# Editing an antibody Fv against a Devosia RelE toxin

## The starting design

The starting design is an antibody Fv modelled against a helical face of the addiction module toxin RelE from an unclassified Devosia.

Target sequence: MIIRWTQTAQRDRDDAIDYLMEESPQAALLVDQRIDDSLPILHHHPYAGRIGRARGTRELIVPDTPYIAVYRVEGQEILILRLVHMARH

Starting design: VH: QVQLQQSGPGLVKPSQTLSLTCGISGDSISKSRSLWNWLRQSPSRGLEWLGRTYYFFRWSNDYAVSMKSRITINPDTSRNQFSLQLNSVTPEDTAVYYCARLRLSSSSSTSAGLAVWGRGTLVTVSS VL: QSVLTQPPSASGTPGQRVTISCSGSSSSSGRILINWYQQVPGKPPKLLIYYNDNRPSGVSDRFSGSKSGTSASLAISGLQSEDEADYYCEAIDISSSGSVFGGGTKLTVL

Predicted complex (target, then binder):
């Protein structure tokens, strides 16, 4: 399975990094690492996320962060559609 | 491609100020999610992080605790470069000095480590 | 965290697997990120591993990183003569504004 990020999801991730930079570069580094570390489970367990709000989507909680990755399984790809903050979801 | 070009004198007398400059090509010093670092390396201390400057709504600096009383790092947006000033140097400050970029981006090839380095500048502190 | 310990030297023969350890003296939480750098004499360090176990584009998959608690390791499989270099770990502690480097490990390929 290949994990791919949509342009919108990449922008969401950049926006999250920018928001965390207001606190500190170290906070941004940690959360970005947590996002990076959370997704490989989907290579072998594409349905590990809970059923999402939108039809055909799933949601993977990024451990130890307030972020959720919204994704879809499409053939041999995992398509990351959005990265959302729990408080705004 | 981002490149870093260092300049500055290689010999400084004790008690004076060490001053180095790092020019940036292929990136803007004020680009969001880019952090501009100074480091040094000597046989006695190994590799040391000294500090950084970065732009996010405003310019910010972070300095190593051991260096805070002597160090200043300044951006120069008009020349797209950043400087290191280290006051009151002693022979213990003799080292190869490096500038390096830390980039935080969702681009697939970007790393969150120090991936882009200057060539280094040997600075000798000696009378 | 103020000190990272690496063995001062390591060695292996071509084709072997070598590991280089990096350990902190602090009882800090898992809020530490480890990067690894290779340095050939006369050149600046080159990033090999970031975020504990990620390889940048262009870095051979013979290099791998791992982290467990306050200990981290760099592994080099299929050792080659060009792997002879100095290797540094870097710890980024979330509770601080900067990073700390290990003392370096000189790898000799026999």
């Amino acid at each position: 399975m290949i994990i791919r990020w949509t342009q919108t999801a990449q922008r969401d991730r950049d926006d999250a990094i920018d928001y965390l930079m207001e606190e500190s570069p170290q906070a941004a580094l940690l959360v970005d690492q947590r996002i990076d570390d959370s997704l490989p489970i989907l290579h072998h367990h594409p349905y590990a996320g809970r059923i999402g709000r939108a039809r055909g989507t799933r949601e993977l909680i990024v451990p130890d962060t307030p972020y959720i990755a919204v994704y879809r399984v499409e053939g041999q790809e995992i398509l990351i559609l959005r990265l959302v903050h729990m408080a705004r979801h | 491609q981002v490149q870093l070009q260092q300049s500055g004198p290689g010999l400084v007398k004790p008690s004076q100020t060490l001053s180095l400059t790092c020019g940036i090509s292929g990136d803007s010093i004020s680009k969001s999610r880019s952090l501009w670092n100074w480091l040094r390396q000597s046989p006695s201390r190994g590799l040391e992080w000294l500090g950084r400057t970065y732009y996010f709504f405003r310019w910010s600096n972070d300095y190593a605790v051991s260096m805070k009383s002597r160090i200043t790092i300044n951006p120069d947006t008009s020349r797209n470069q950043f400087s290191l000033q280290l006051n009151s140097v002693t022979p213990e400050d003799t080292a190869v000095y490096y500038c390096a970029r830390l980039r935080l981006s969702s681009s697939s090839s970007t790393s969150a480590g120090l991936a882009v380095w200057g060539r280094g500048t040997l600075v000798t502190v000696s009378s | 965290q103020s000190v990272l310990t690496q063995p001062p030297s390591a060695s292996g023969t071509p084709g072997q697997r070598v590991t280089i350890s990096c350990s902190g003296s602090s009882s800090s939480s898992g809020r530490i990120l480890i990067n690894w750098y290779q340095q050939v004499p006369g050149k600046p360090p080159k990033l090999l591993i970031y975020y504990n176990d990620n390889r940048p584009s262009g870095v051979s998959d013979r290099f791998s990183g791992s982290k467990s608690g306050t200990s981290a390791s760099l592994a080099i499989s299929g050792l080659q003569s060009e792997d002879e270099a100095d290797y540094y770990c870097e710890a980024i502690d979330i509770s601080s504004s900067g990073s700390v480097f290990g003392g370096g490990t000189k790898l000799t390929v026999l």

All structures here are computed, and every effect on binding is a calculated prediction rather than a measurement. Binder residues carry H: or L: for the heavy or light chain, while target residues have no prefix. Numbering is sequential along each chain. Each trial is compared with the working design, the best found up to that point.

In the heavy chain, H:R33 forms salt bridges with D14 and D18, and H:S106 hydrogen-bonds to Q10 and D14. H:L35, H:Y54, H:F56 and H:L104 cover a nonpolar patch made of I17, M21, P25 and L29. In the light chain, L:L33 rests against L29, L30 and Q33, L:Y51 hydrogen-bonds to D32, and the CDR-L3 backbone hydrogen-bonds to Q26.

## Trial 1: H:L35→Y/L:Y51→F/L:S96→A

The combination H:L35→Y/L:Y51→F/L:S96→A is expected to hurt binding badly. The variant cannot be placed reliably on the target, so only the old contacts offer clues. Tyrosine may be too bulky where H:L35 meets M21 and P25, and phenylalanine lacks the hydroxyl that L:Y51 offers D32. L:S96 bonds to Q26 through its backbone, which alanine could in principle also do. The starting design is kept.

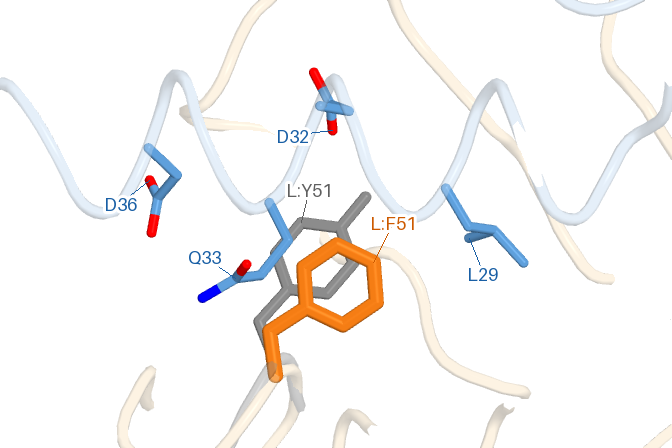
L:Y51→F near L29, D32, Q33 and D36, with the variant laid onto the earlier pose, the old side chain gray, the new one orange and target residues blue. Only one of the repeated predictions is pictured each time, with dashes for its possible hydrogen bonds; the text follows the consensus of the predictions, so the two can differ.

## Trial 2: H:R33→P/L:G98→A

With H:R33→P/L:G98→A, the Fv is expected to be a much weaker binder. Again no dependable pose emerges. Proline in CDR-H1 cannot replace the salt bridges to D14 and D18, and it restricts the backbone. Alanine may disfavor the loop shape that lets L:G98 bond to Q26. Neither edit is kept.

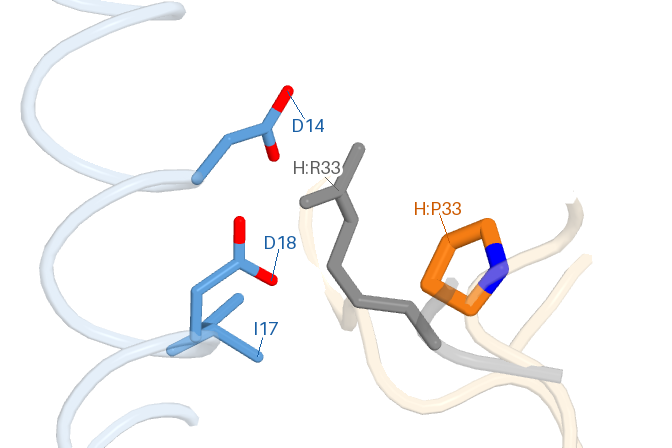
H:R33→P beside D14, I17 and D18, with the variant laid onto the earlier pose.

## Trial 3: H:R33→I/H:F56→Y/L:S96→V

H:R33→I/H:F56→Y/L:S96→V is expected to hurt substantially. Isoleucine still touches D14 and I17 but forms no salt bridges. H:Y56 adds hydrogen bonds to E22 and the D18 backbone, while L:V96 only grazes Q26. The bond from H:R52 to Q26 also disappears. The new hydrogen bonds apparently cannot offset the lost charge pairing and the looser hold on Q26, and the starting design stands.

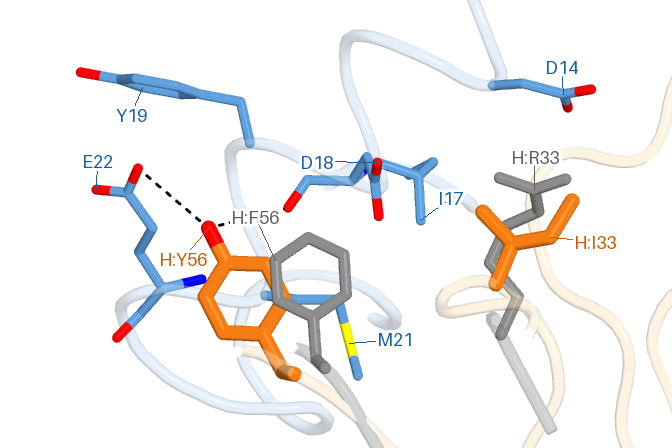
H:F56→Y and H:R33→I with D14, I17, D18, M21 and E22.

## Trial 4: H:R33→K/H:F57→R

The pair H:R33→K/H:F57→R is expected to help. Lysine preserves the salt bridges to D14 and D18 and the contact with I17. In CDR-H2, H:F57 has no lasting contact, whereas arginine reaches E22 and forms a salt bridge. L:I94 also gains A27, and H:L35 loses M21. Fuller pairing with the acidic helix is a plausible cause, though neither edit is tested alone. Both enter the working design.

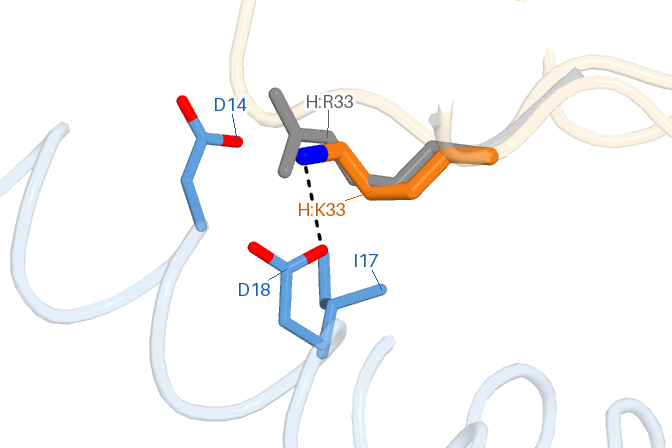
H:R33→K beside D14, I17 and D18.

## Trial 5: H:L35→H/H:S105→A

A much weaker binder is expected from H:L35→H/H:S105→A. No reliable pose is found. In the working design, H:L35 lies against P25, and H:S105 only brushes D14. As in trial 1, a ring with polar atoms replaces the leucine, which suggests that this spot suits an aliphatic side chain, though the serine edit may contribute. Both are dropped.

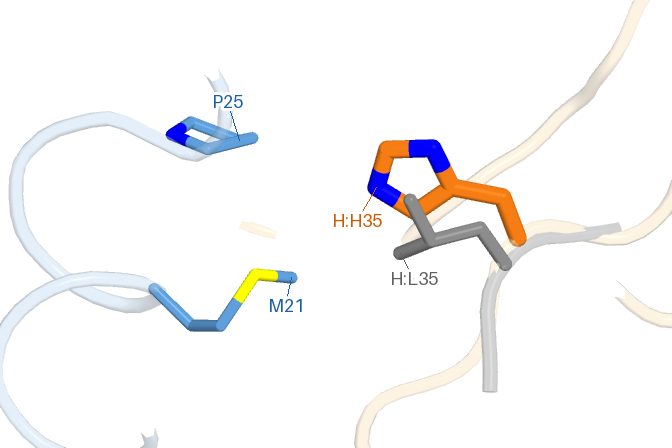
H:L35→H near M21 and P25.

## Trial 6: H:F56→Y/H:S105→R

H:F56→Y/H:S105→R is expected to hurt by a wide margin. Tyrosine keeps D18 and E22 but loses the phenylalanine's contact with M21. H:R105 reaches D36 for a salt bridge, yet it also sits close to the positive R13. Its neighbor H:S106 loses both its contact with R13 and its hydrogen bonds to D14. The added charge pair may come at the price of repulsion and a disturbed CDR-H3. The working design is unchanged.

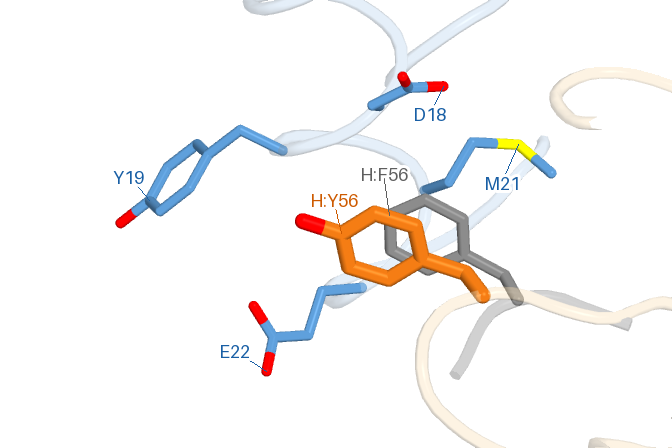
H:F56→Y with D18, Y19, M21 and E22.

## Trial 7: L:G30→A/L:G98→A

The edits L:G30→A/L:G98→A are expected to make a far weaker binder. Both glycines form backbone hydrogen bonds, L:G30 to R34 and L:G98 to Q26, and the variant has no trustworthy pose. Glycine permits backbone angles and close approaches that even a methyl group can hinder, which may matter in either loop. Both glycines stay.

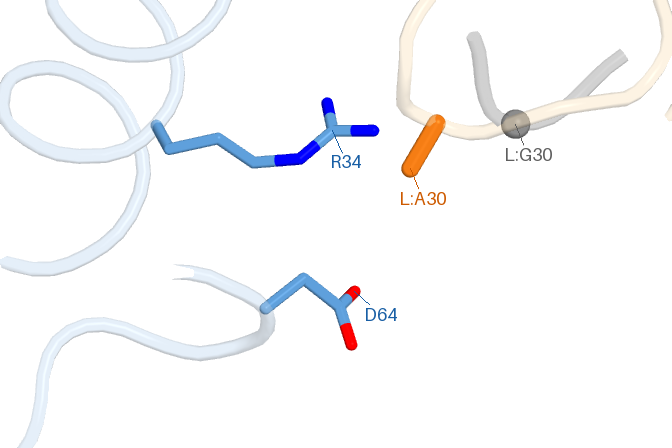
L:G30→A near R34 and D64, with the variant laid onto the earlier pose.

## Trial 8: L:N52→D/L:I94→Y

L:N52→D/L:I94→Y is expected to hurt greatly. The Fv adopts a different pose, in which aspartate loses the faint contact of L:N52 with Q33. L:I94 fits against Q26, A27 and L30, but tyrosine retains only L30. The ring may be too large for this niche, although the changed pose makes local causes hard to assign. The variant is set aside.

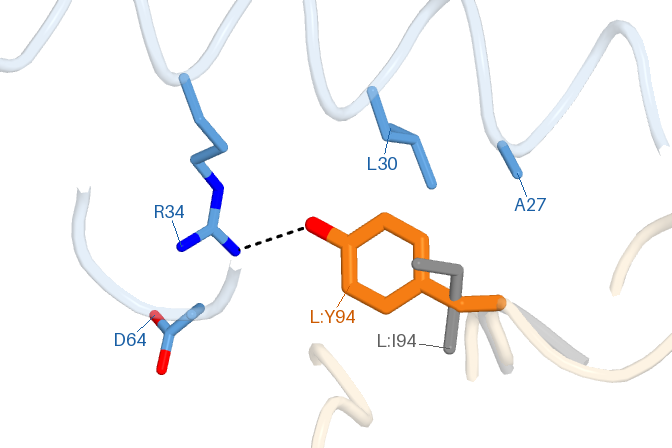
L:I94→Y with A27, L30, R34 and D64, with the old binder laid onto the new pose.

## Trial 9: H:A112→Y/L:G30→W/L:Y51→D

The Fv carrying H:A112→Y/L:G30→W/L:Y51→D is expected to be a much weaker binder. Its pose shifts. H:Y112 reaches L30 and R34, where alanine only skimmed L29. L:W30 meets P66 instead of bonding to R34, and L:D51 trades L29, D32 and Q33 for a salt bridge with R34. Meanwhile H:K33 leaves I17, and H:L35 and H:R52 leave P25. The new contacts seem to draw the Fv out of its original fit, and none of the edits is kept.

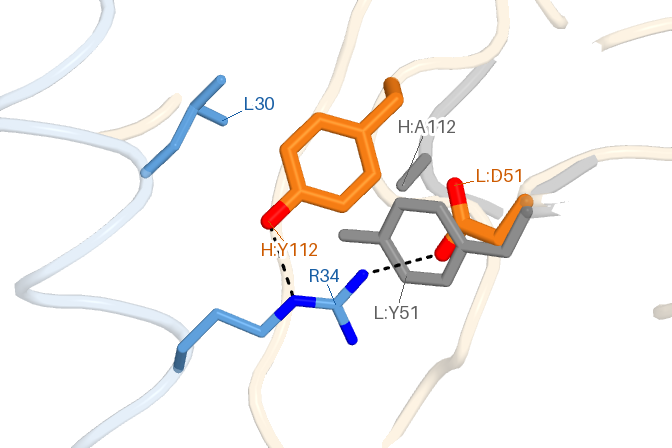
L:Y51→D and H:A112→Y with L30 and R34, with the old binder laid onto the new pose.

## Trial 10: H:L104→V/L:R31→D/L:Y51→S

H:L104→V/L:R31→D/L:Y51→S is expected to give a stronger binder. In CDR-L1, L:R31 sits marginally against L30 and the like-charged R34, whereas aspartate rests on L30 and forms a salt bridge with R34. H:V104 keeps L29 and exchanges I17 and A28 for M21. L:S51 gives up L29 and D32 but holds Q33, to which L:N54 now bonds in place of D36. H:K33 moves from I17 to M21.

The charge reversal is an attractive explanation, but the smaller side chains may also let the Fv settle better. All three edits join the working design.

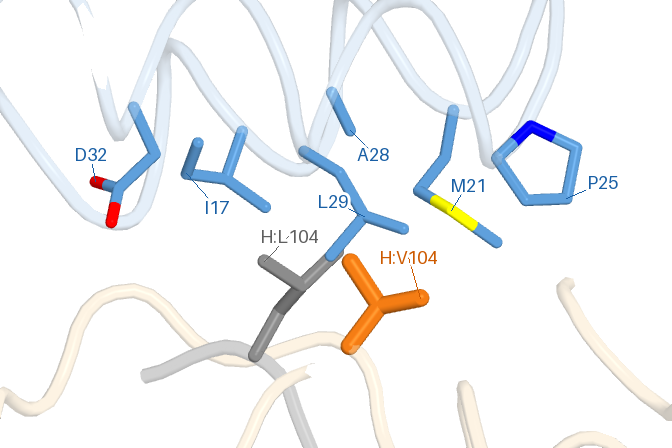
H:L104→V among I17, M21, P25, A28 and L29.

## Trial 11: L:S51→N/L:S97→V/L:G98→S

The set L:S51→N/L:S97→V/L:G98→S is expected to hurt. Asparagine gains a hydrogen bond to Q33 while L:N54 loses its own. L:V97 retains the backbone bond to Q26, but L:S98 does not. New CDR-H3 bonds to Q10, D32 and D36 evidently do not compensate. The loss at Q26 fits a need for glycine at L:98, and the working design is retained.

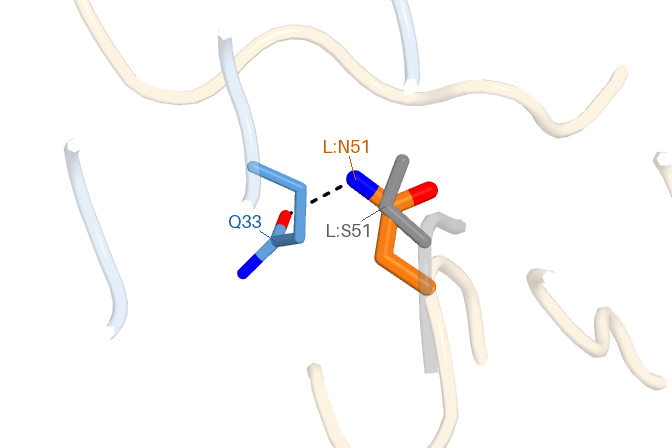
L:S51→N beside Q33.

## Trial 12: H:S106→Y/L:S51→T/L:I94→Y

A far weaker binder is expected with H:S106→Y/L:S51→T/L:I94→Y. H:Y106 lies against Q10 and R13 and bonds to D14 through its backbone, but the serine's side-chain bonds are gone. Threonine touches Q33 much as serine does. L:Y94 exchanges A27 for L29, while L:L33 loses L30 and H:K33 loses M21. As in trial 8, tyrosine at L:94 seems a poor fit, though the cost may be shared. Nothing is carried forward.

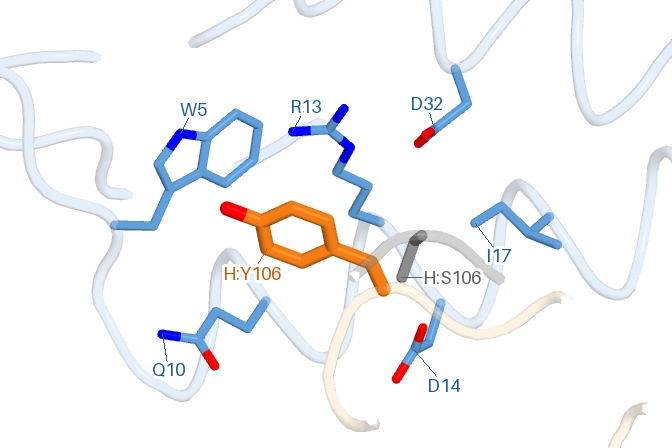
H:S106→Y with W5, Q10, R13, D14 and I17.

## Trial 13: L:S51→N/L:D53→S

L:S51→N/L:D53→S is expected to leave binding about the same. Asparagine again hydrogen-bonds to Q33, serine removes a negative charge near D37, and H:S109 gains a bond to D36. These changes look favorable, so the contacts do not explain the flat result. It does hint that the CDR-L3 edits, rather than asparagine, account for the decline in trial 11. The working design stays as it is.

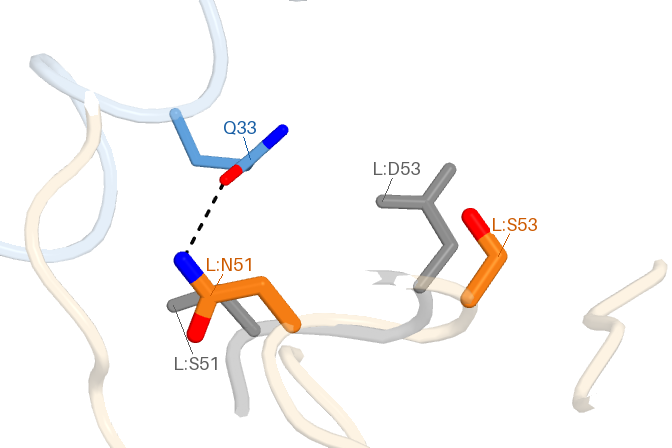
L:S51→N and L:D53→S, shown with Q33.

## Trial 14: H:R57→N/L:D31→N/L:L33→V

H:R57→N/L:D31→N/L:L33→V is expected to hurt severely. H:N57 keeps a hydrogen bond to E22 but no salt bridge, and L:N31 loses R34 altogether. The shorter L:V33 touches Q33 without reaching L29 or L30, and H:V104 also loses L29. Charge pairing and nonpolar cover decline together, so their shares cannot be separated. The edits are discarded.

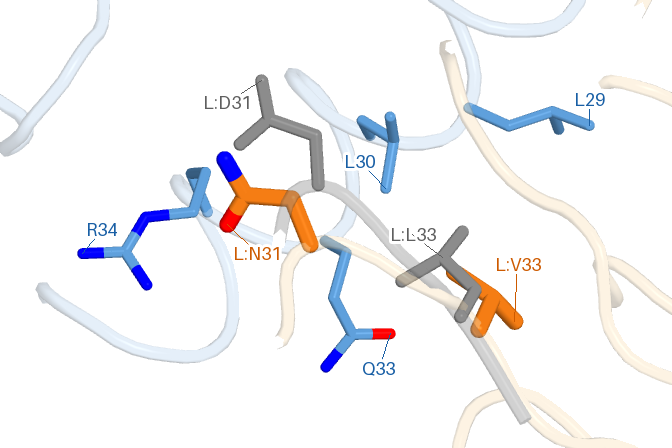
L:L33→V and L:D31→N with L29, L30, Q33 and R34.

## Trial 15: H:S106→Y/L:S96→D

The variant H:S106→Y/L:S96→D is expected to be a weaker binder. Tyrosine again gives up the serine's side-chain bonds, though here it reaches W5, and H:S105 and H:S107 pick up bonds to D14. In CDR-L3, both L:D96 and its neighbor L:S97 lose their backbone bonds to Q26. That loss may outweigh the gains in CDR-H3. Both serines remain in the working design.

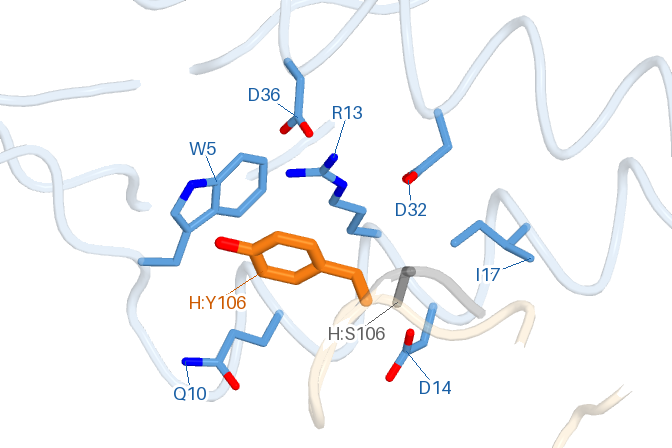
H:S106→Y with W5, Q10, R13, D14 and I17.

## Trial 16: H:K33→T/H:V104→I

H:K33→T/H:V104→I is expected to hurt heavily. Threonine makes no steady contact, forfeiting the lysine's salt bridge to D18 and its hold on M21. Isoleucine keeps M21 and L29 and adds P25, while L:I92 and L:S97 let go of Q26. Together with trials 2 and 3, this points to a need for positive charge at H:33, although the larger H:I104 may contribute. Neither edit is adopted.

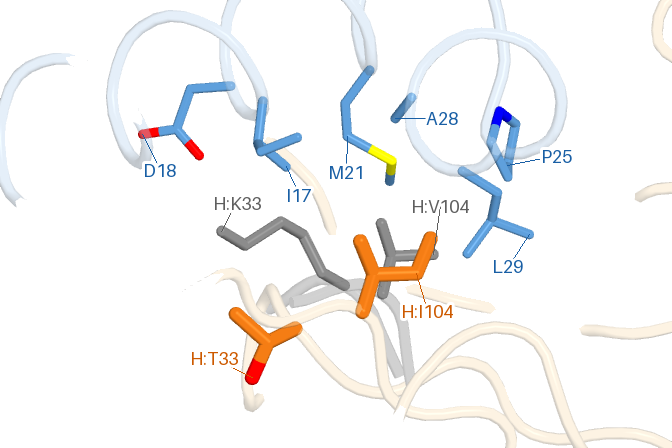
H:V104→I and H:K33→T with I17, D18, M21, P25 and L29.

## The final design

The best design comes from trial 10 and carries H:R33→K/H:F57→R/H:L104→V/L:R31→D/L:Y51→S. Its interface is modelled with confidence, and it is expected to be a much stronger binder than the starting design.

Final design: VH: QVQLQQSGPGLVKPSQTLSLTCGISGDSISKSKSLWNWLRQSPSRGLEWLGRTYYFRRWSNDYAVSMKSRITINPDTSRNQFSLQLNSVTPEDTAVYYCARLRVSSSSSTSAGLAVWGRGTLVTVSS VL: QSVLTQPPSASGTPGQRVTISCSGSSSSSGDILINWYQQVPGKPPKLLIYSNDNRPSGVSDRFSGSKSGTSASLAISGLQSEDEADYYCEAIDISSSGSVFGGGTKLTVL

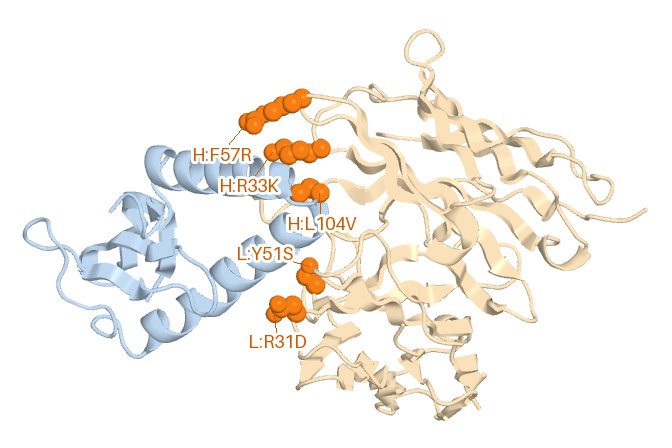
The whole final complex, with the target pale blue, the binder pale orange and the side chains that differ from the start as orange spheres.

## What this target wants from a binder

Every trial combines edits, so preferences at single positions are inferences. The predictions favor complementary charges around a nonpolar center: lysine or arginine at H:33 for D18, arginine at H:57 for E22, and aspartate at L:31 for R34.

Between these, M21, P25, L29 and L30 are best covered by the aliphatic H:L35, H:V104, L:L33 and L:I94 and the aromatic H:Y54 and H:F56. Q26 is held by H:R52 and by the backbone of L:S96, L:S97 and L:G98. Small polar side chains suit the edges, with serine at H:106 for Q10 and D14, and serine or possibly asparagine at L:51 for Q33.

The predictions argue against neutralizing the paired charges, shortening L:L33, placing rings at H:35 or L:94, putting tyrosine at H:56 or H:106, and replacing L:G30, L:S96 or L:G98. They also give little reason to pursue extra hydrogen bonds or salt bridges at the expense of the central fit or the hold on Q26.